The starting design is a 77-residue minibinder that lays its first helix across the strands of its target, a DUF1508 domain-containing protein from Cyanophyceae, while its tail pairs with one of those strands. The structures and binding verdicts here all come from computation, not experiment.

Target: MPDKIHLILHLGEKLDHLLIVMHRENQGWLFRLVDSEGKILQEQTGFKQAIAAEEQGKQWLSEYLYSL

Starting binder: NKILVKKLKLARLASLAVIQMMPESEDKKRLKARYKRVVAEMKKDPKKRKKYKKLFQEILNEAAKLDGSDFKVKDEN

Backbone model:
Amino acid sequence: MPDKIHLILHLGEKLDHLLIVMHRENQGWLFRLVDSEGKILQEQTGFKQAIAAEEQGKQWLSEYLYSL
Amino acid sequence: NKILVKKLKLARLASLAVIQMMPESEDKKRLKARYKRVVAEMKKDPKKRKKYKKLFQEILNEAAKLDGSDFKVKDEN
């Protein structure tokens, strides 16, 4: 099964980040956060549900932006 | 127009993100080249925002078709 993108969500108060939620065979649901230049800031796999990946991705970005 | 600027940015970022997730292939190489050409043109003549939004949207649509995904693109701000 190829990767299956479920959602691309534009995040951040500056509108500079994408949260991508997808399903990948052998890795389950995952989120990928990408900055405005296309750099992958973070990726986490192994979620049992798409919403779990989404929620964790949002939480991670919030903490990342707060620490800046 | 602030709305057009945001839509252009979203189209550009979404198209790049989908291309990056593609497995290495001739299709990926071709779409990367198209993406880079649009970015280069946009740097030379930035006033044509509607044109570039359309071009990035076309790249995104083709990448999504090749991936076989039926996904949503949203702005959560």

On the binder's first helix, L10, L13, V18 and M21 cover target H10, L18, I5, I20 and M22, and K9 forms a salt bridge with target D16. In the tail, F71 rests on target I5, H6 and I8, while K72, K74 and E76 make backbone hydrogen bonds along the same strand. Each variant is made from, and compared with, the best design so far: the incumbent.

K32→L is predicted to be helpful. Neither side chain at this site on the binder's second helix makes lasting contact with the target, so the contacts offer no explanation. Leucine may simply suit the binder's own fold. It is carried forward.

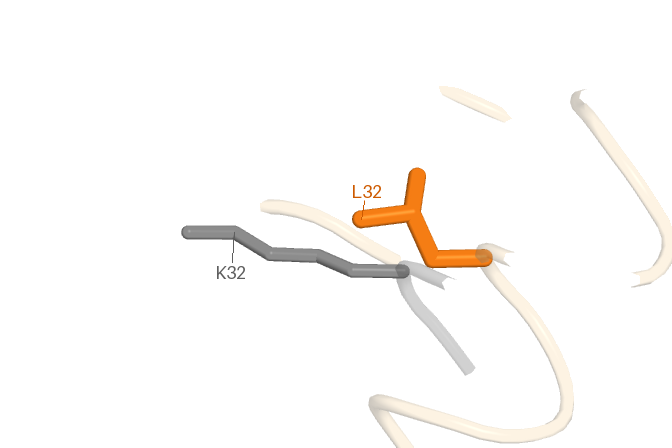
K32→L, with the old side chain in gray and the new in orange; target residues, blue in these close-ups, are too distant to appear here. Each close-up shows one of several predicted models, with close polar atoms joined by dashes; the text counts only contacts that most of the models share.

D67→Q is computed to be strongly favorable and joins the incumbent. On the binder's third helix, the aspartate only grazes target M1, whereas glutamine hydrogen-bonds to the backbone of target D3 and lies against target I5. Extra reach and the removal of a negative charge near an acidic residue probably both contribute. Binder L13 and Q20 also gain packing on target D16 and G38, respectively.

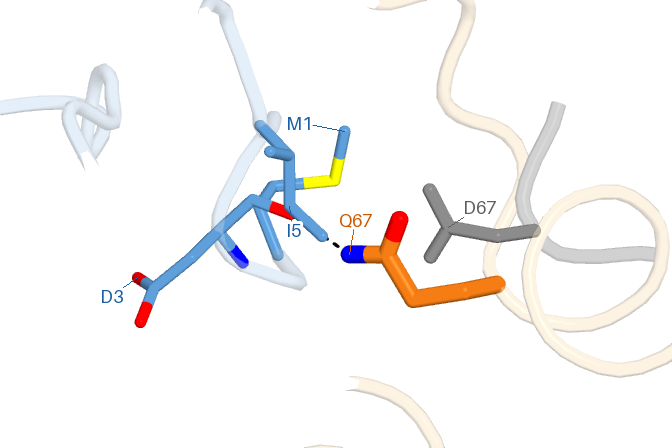
D67→Q with target M1, D3 and I5.

K9→R is predicted to be harmful, so lysine stays. Arginine preserves the salt bridge to target D16 and a hydrogen bond to the backbone of target K14, but gives up packing against target H10 and L15. Binder Q20 also loses its packing on target G38. Keeping the charge appears insufficient in this design.

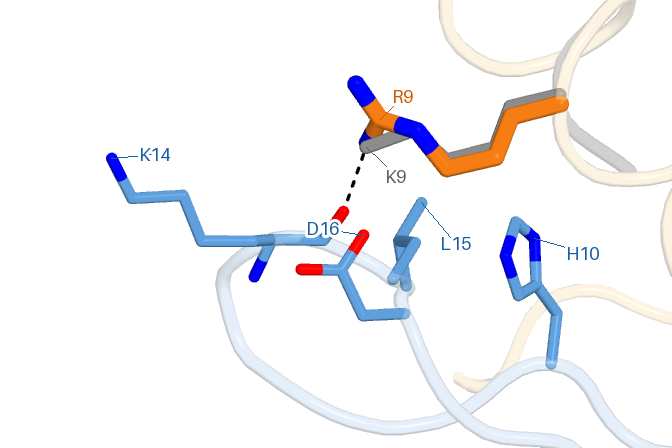
K9→R with target H10, K14, L15 and D16.

For Q67→M, the computed effect is unfavorable. Methionine is similar in length to glutamine but cannot reproduce its hydrogen bond to the target D3 backbone, and it only brushes target I5. This suggests that the amide matters as well as the reach, and Q67 is retained.

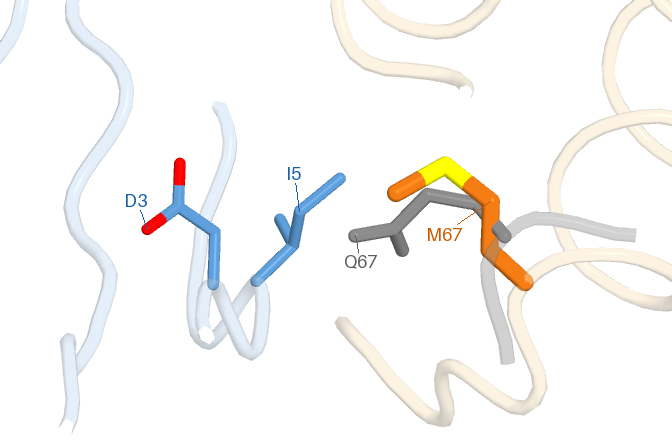
Q67→M with target D3 and I5.

A14→V is predicted to be helpful. Alanine on the binder's first helix hardly reaches target L18, while valine meets both target I8 and L18, plausibly filling a hydrophobic gap. The variant becomes the incumbent even though binder K9 loses packing on target H10, binder V73 leaves target I8, and binder E76 comes near the like-charged target E54.

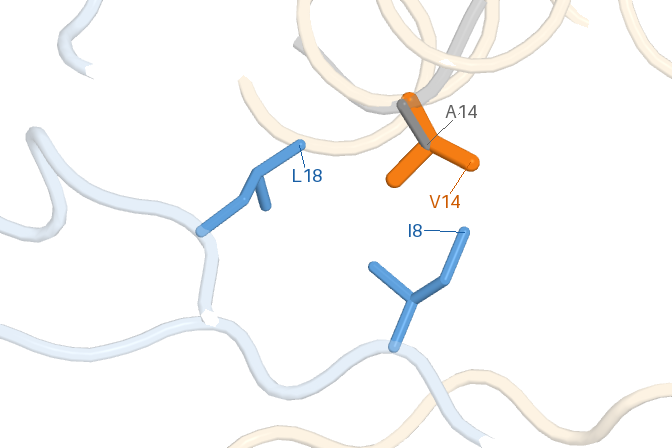
A14→V with target I8 and L18.

K9→R, now alongside V14, is predicted to be harmless, with no gain to displace the incumbent. Arginine keeps the hydrogen bond to the target K14 backbone but loses both the target L15 contact and the target D16 salt bridge. The contacts do not explain why it costs less this time, but a replacement's effect can depend on the design around it.

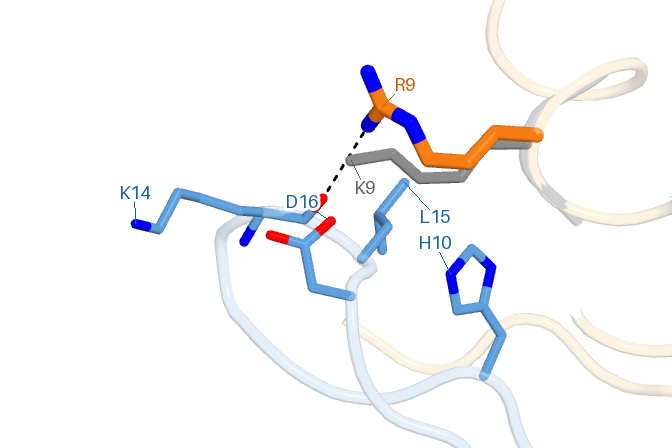
K9→R in the V14 design, with target H10, K14, L15 and D16.

K9→Y is computed to be unfavorable and is dropped. Tyrosine lies against target D16 and hydrogen-bonds to it, replacing the salt bridge and the contacts with target K14 and L15. A rigid ring may fit this loop edge less well than a flexible chain.

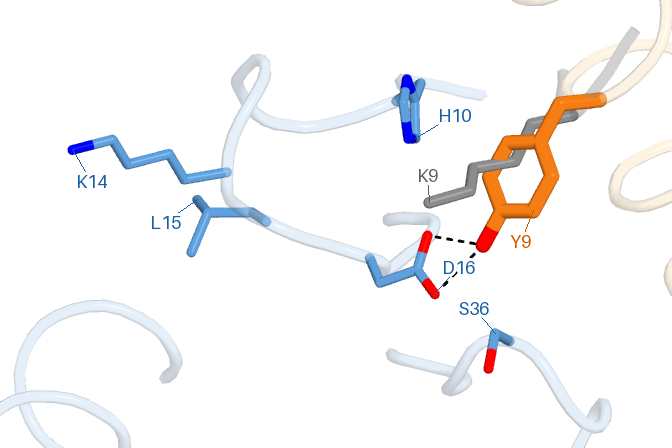
K9→Y with target K14, L15, D16 and S36.

The prediction for L13→K is that it is very harmful. Leucine, in the middle of the binder's first helix, covers target D16, L18 and S36. Lysine keeps target S36 and finds hydrogen bonds to target H10 and the target L15 backbone, but leaves the other two. New polar bonds probably cannot pay for putting a charge where a hydrophobic contact was, so L13 stays.

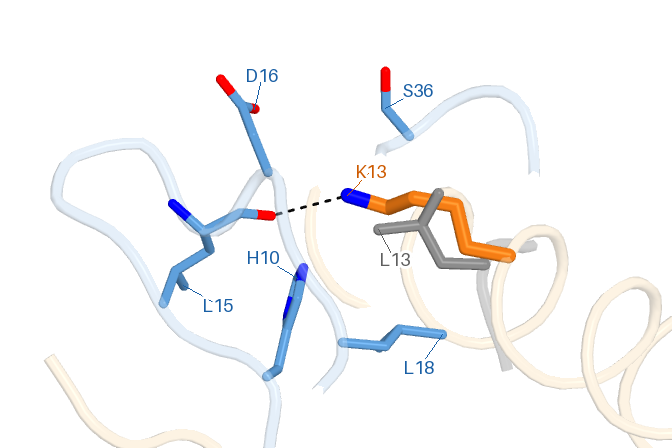
L13→K with target H10, L15, D16, L18 and S36.

K9→F is predicted to be harmful. Phenylalanine leans on target D16 and S36 but makes none of lysine's polar bonds. Both aromatics lose the hydrogen bond to the target K14 backbone, although arginine's earlier setback shows that keeping it is no guarantee. Lysine remains.

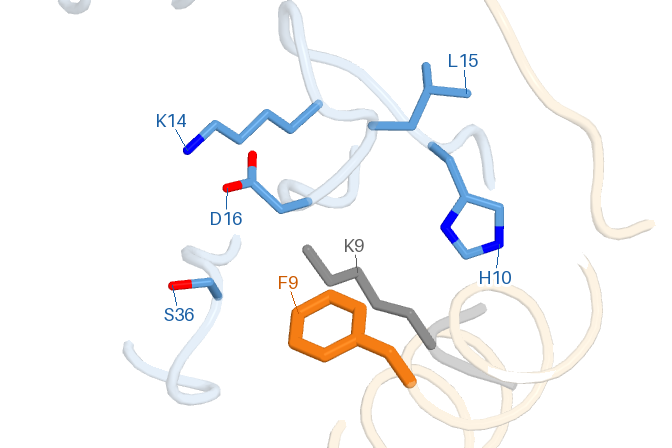
K9→F with target K14, L15, D16 and S36.

F71→W is computed to be strongly unfavorable and is discarded. In the binder's tail, tryptophan touches the same target residues as phenylalanine: I5, H6 and I8. Nearby, however, binder Q67 loses its hold on target D3 and I5, and binder S69 loses its hydrogen bond to the target I5 backbone. The larger ring seems to unsettle its neighbors.

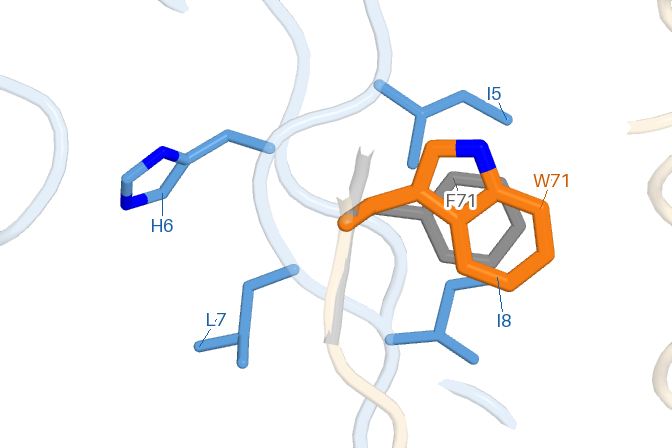
F71→W with target I5, H6, L7 and I8.

With S69→T, the predicted effect is harmful, and serine stays. Threonine in this binder loop still hydrogen-bonds to the target I5 backbone but no longer packs against that residue, and both Q67 contacts disappear. The added methyl group may shift a closely fitted loop.

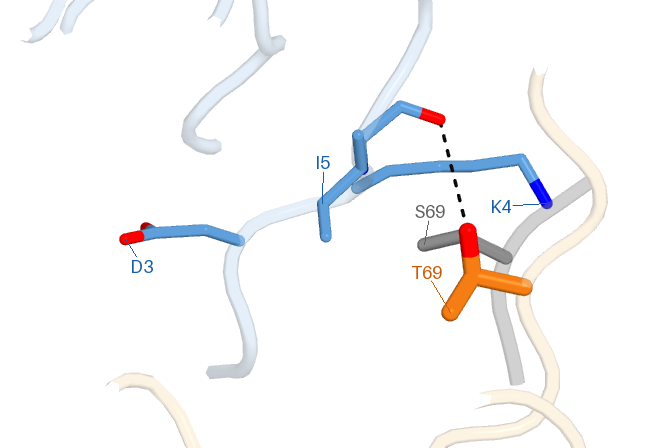
S69→T with target D3, K4 and I5.

L16→E is predicted to be very harmful and is rejected. Leucine on the binder's first helix only skims target E37 and G38, and glutamate makes no stable contact. Binder L13 also comes off target L18 and S36, and Q67 loses its hydrogen bond. Repulsion from target E37 is a plausible cause, so even a peripheral position may matter.

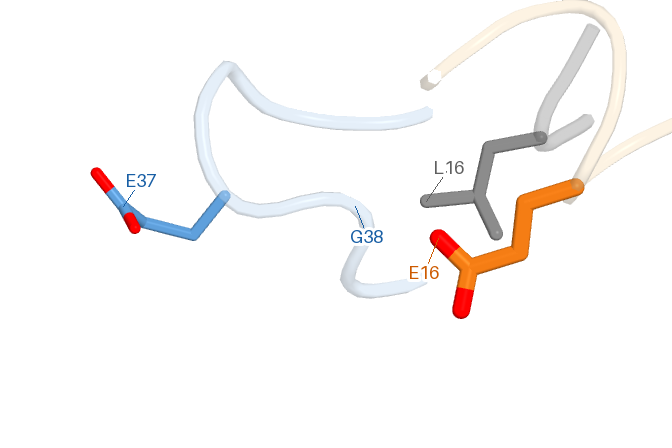
L16→E with target E37 and G38.

N77→H is computed to be neutral, leaving the incumbent unchanged. At the binder's very end, asparagine just brushes target H10 and E13, and histidine does the same with target G12 and E13. There seems to be little here to gain or lose.

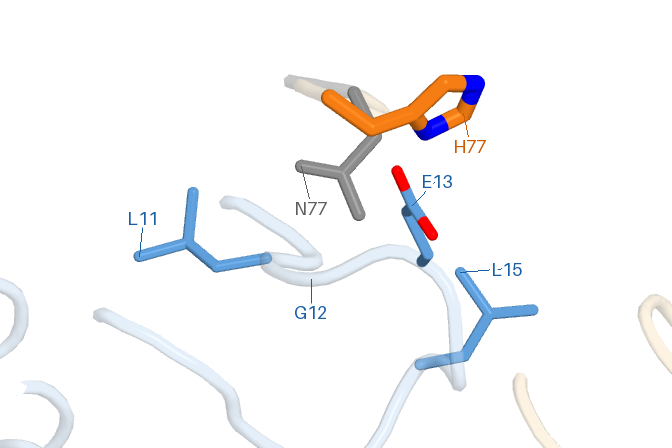
N77→H with target L11, G12, E13 and L15.

S69→N is computed to be highly unfavorable and is set aside. Asparagine keeps both the hydrogen bond and the packing with target I5, yet binder Q67 again loses its contacts with target D3 and I5. Together with threonine, this suggests that a side chain larger than serine disturbs the loop's placement.

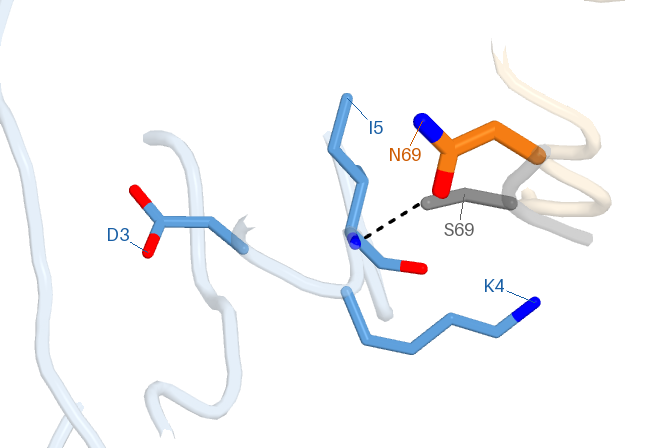
S69→N with target D3, K4 and I5.

L10→F is predicted to be very harmful, so leucine is kept. On the binder's first helix, phenylalanine retains the contact with target H10 and adds one with target L18. The contacts alone do not account for the result, though the ring might crowd a spot already served by binder L13 and V14.

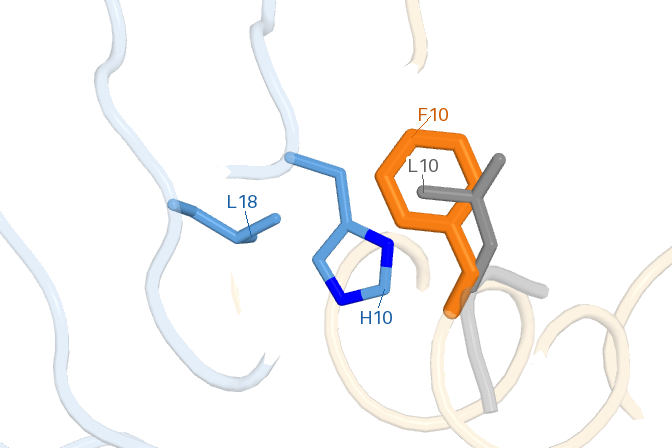
L10→F with target H10 and L18.

For F71→L, the computed outcome is strongly unfavorable, and F71 stays. Leucine holds on to target I5 and I8 but misses target H6, and Q67's contacts vanish once more. Since tryptophan also fares badly, phenylalanine's particular size and shape appear to matter.

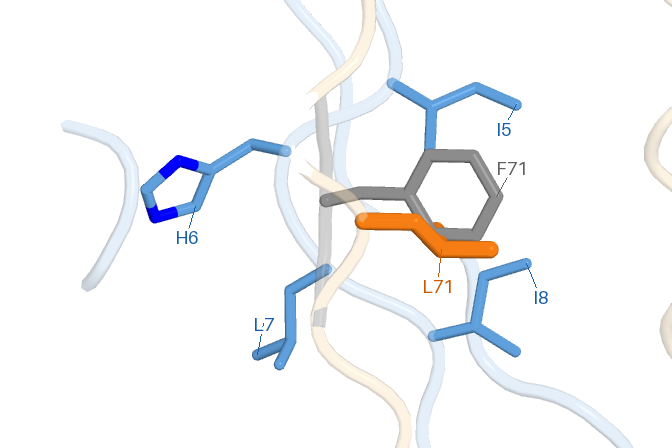
F71→L with target I5, H6, L7 and I8.

M21→A is predicted to be helpful and is adopted. Near the end of the binder's first helix, methionine touches target I5, I20 and M22, while alanine keeps only target I5. In exchange, binder A17 reaches target I20, binder P23 meets target P2, and binder Q20 hydrogen-bonds to the target G38 backbone. Removing bulk may let the helix settle closer.

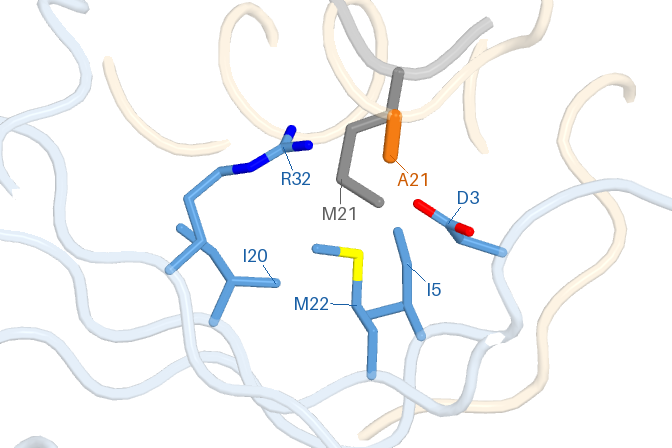
M21→A with target D3, I5, I20, M22 and R32.

The best design overall is A14→V/M21→A/K32→L/D67→Q. It is computed to be far more favorable than the start, and its interface is predicted with confidence.

Final binder: NKILVKKLKLARLVSLAVIQAMPESEDKKRLLARYKRVVAEMKKDPKKRKKYKKLFQEILNEAAKLQGSDFKVKDEN

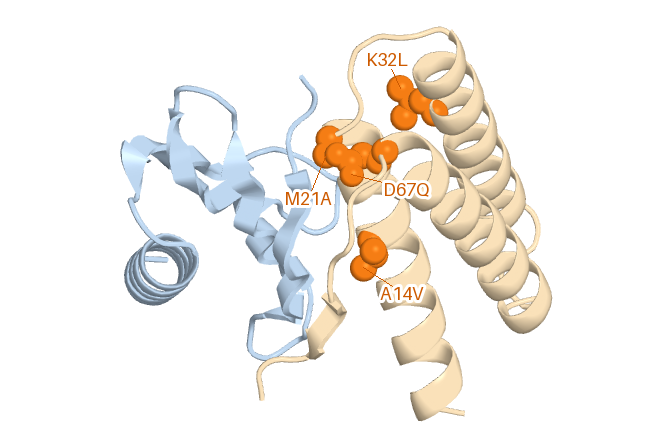
The final complex, with the target in pale blue, the binder in pale orange and side chains that differ from the start as orange spheres.

For this target, the predictions favor a helix with modest hydrophobic side chains against the strands: binder L10 on target H10, L13 on target L18 and S36, V14 on target I8 and L18, A17 on target I20, and V18 and A21 on target I5. Beside these, binder R12 and Q20 hydrogen-bond to the backbone of target S36 and G38.

Around target D3 to I8, they favor a closely fitted trio of binder residues: a neutral amide at 67, a small serine at 69 and phenylalanine at 71. The tail then pairs its backbone with target I8 and H10 through binder K72, K74 and E76, the last also forming a salt bridge with target K58. Away from the interface, leucine is preferred to lysine at binder position 32.

The changes to avoid in the binder, by these predictions, are aromatics at 9 or 10, a positive charge at 13, a negative charge at 16 or 67, a long side chain such as methionine at 21, and replacements at 69 or 71 that dislodge Q67.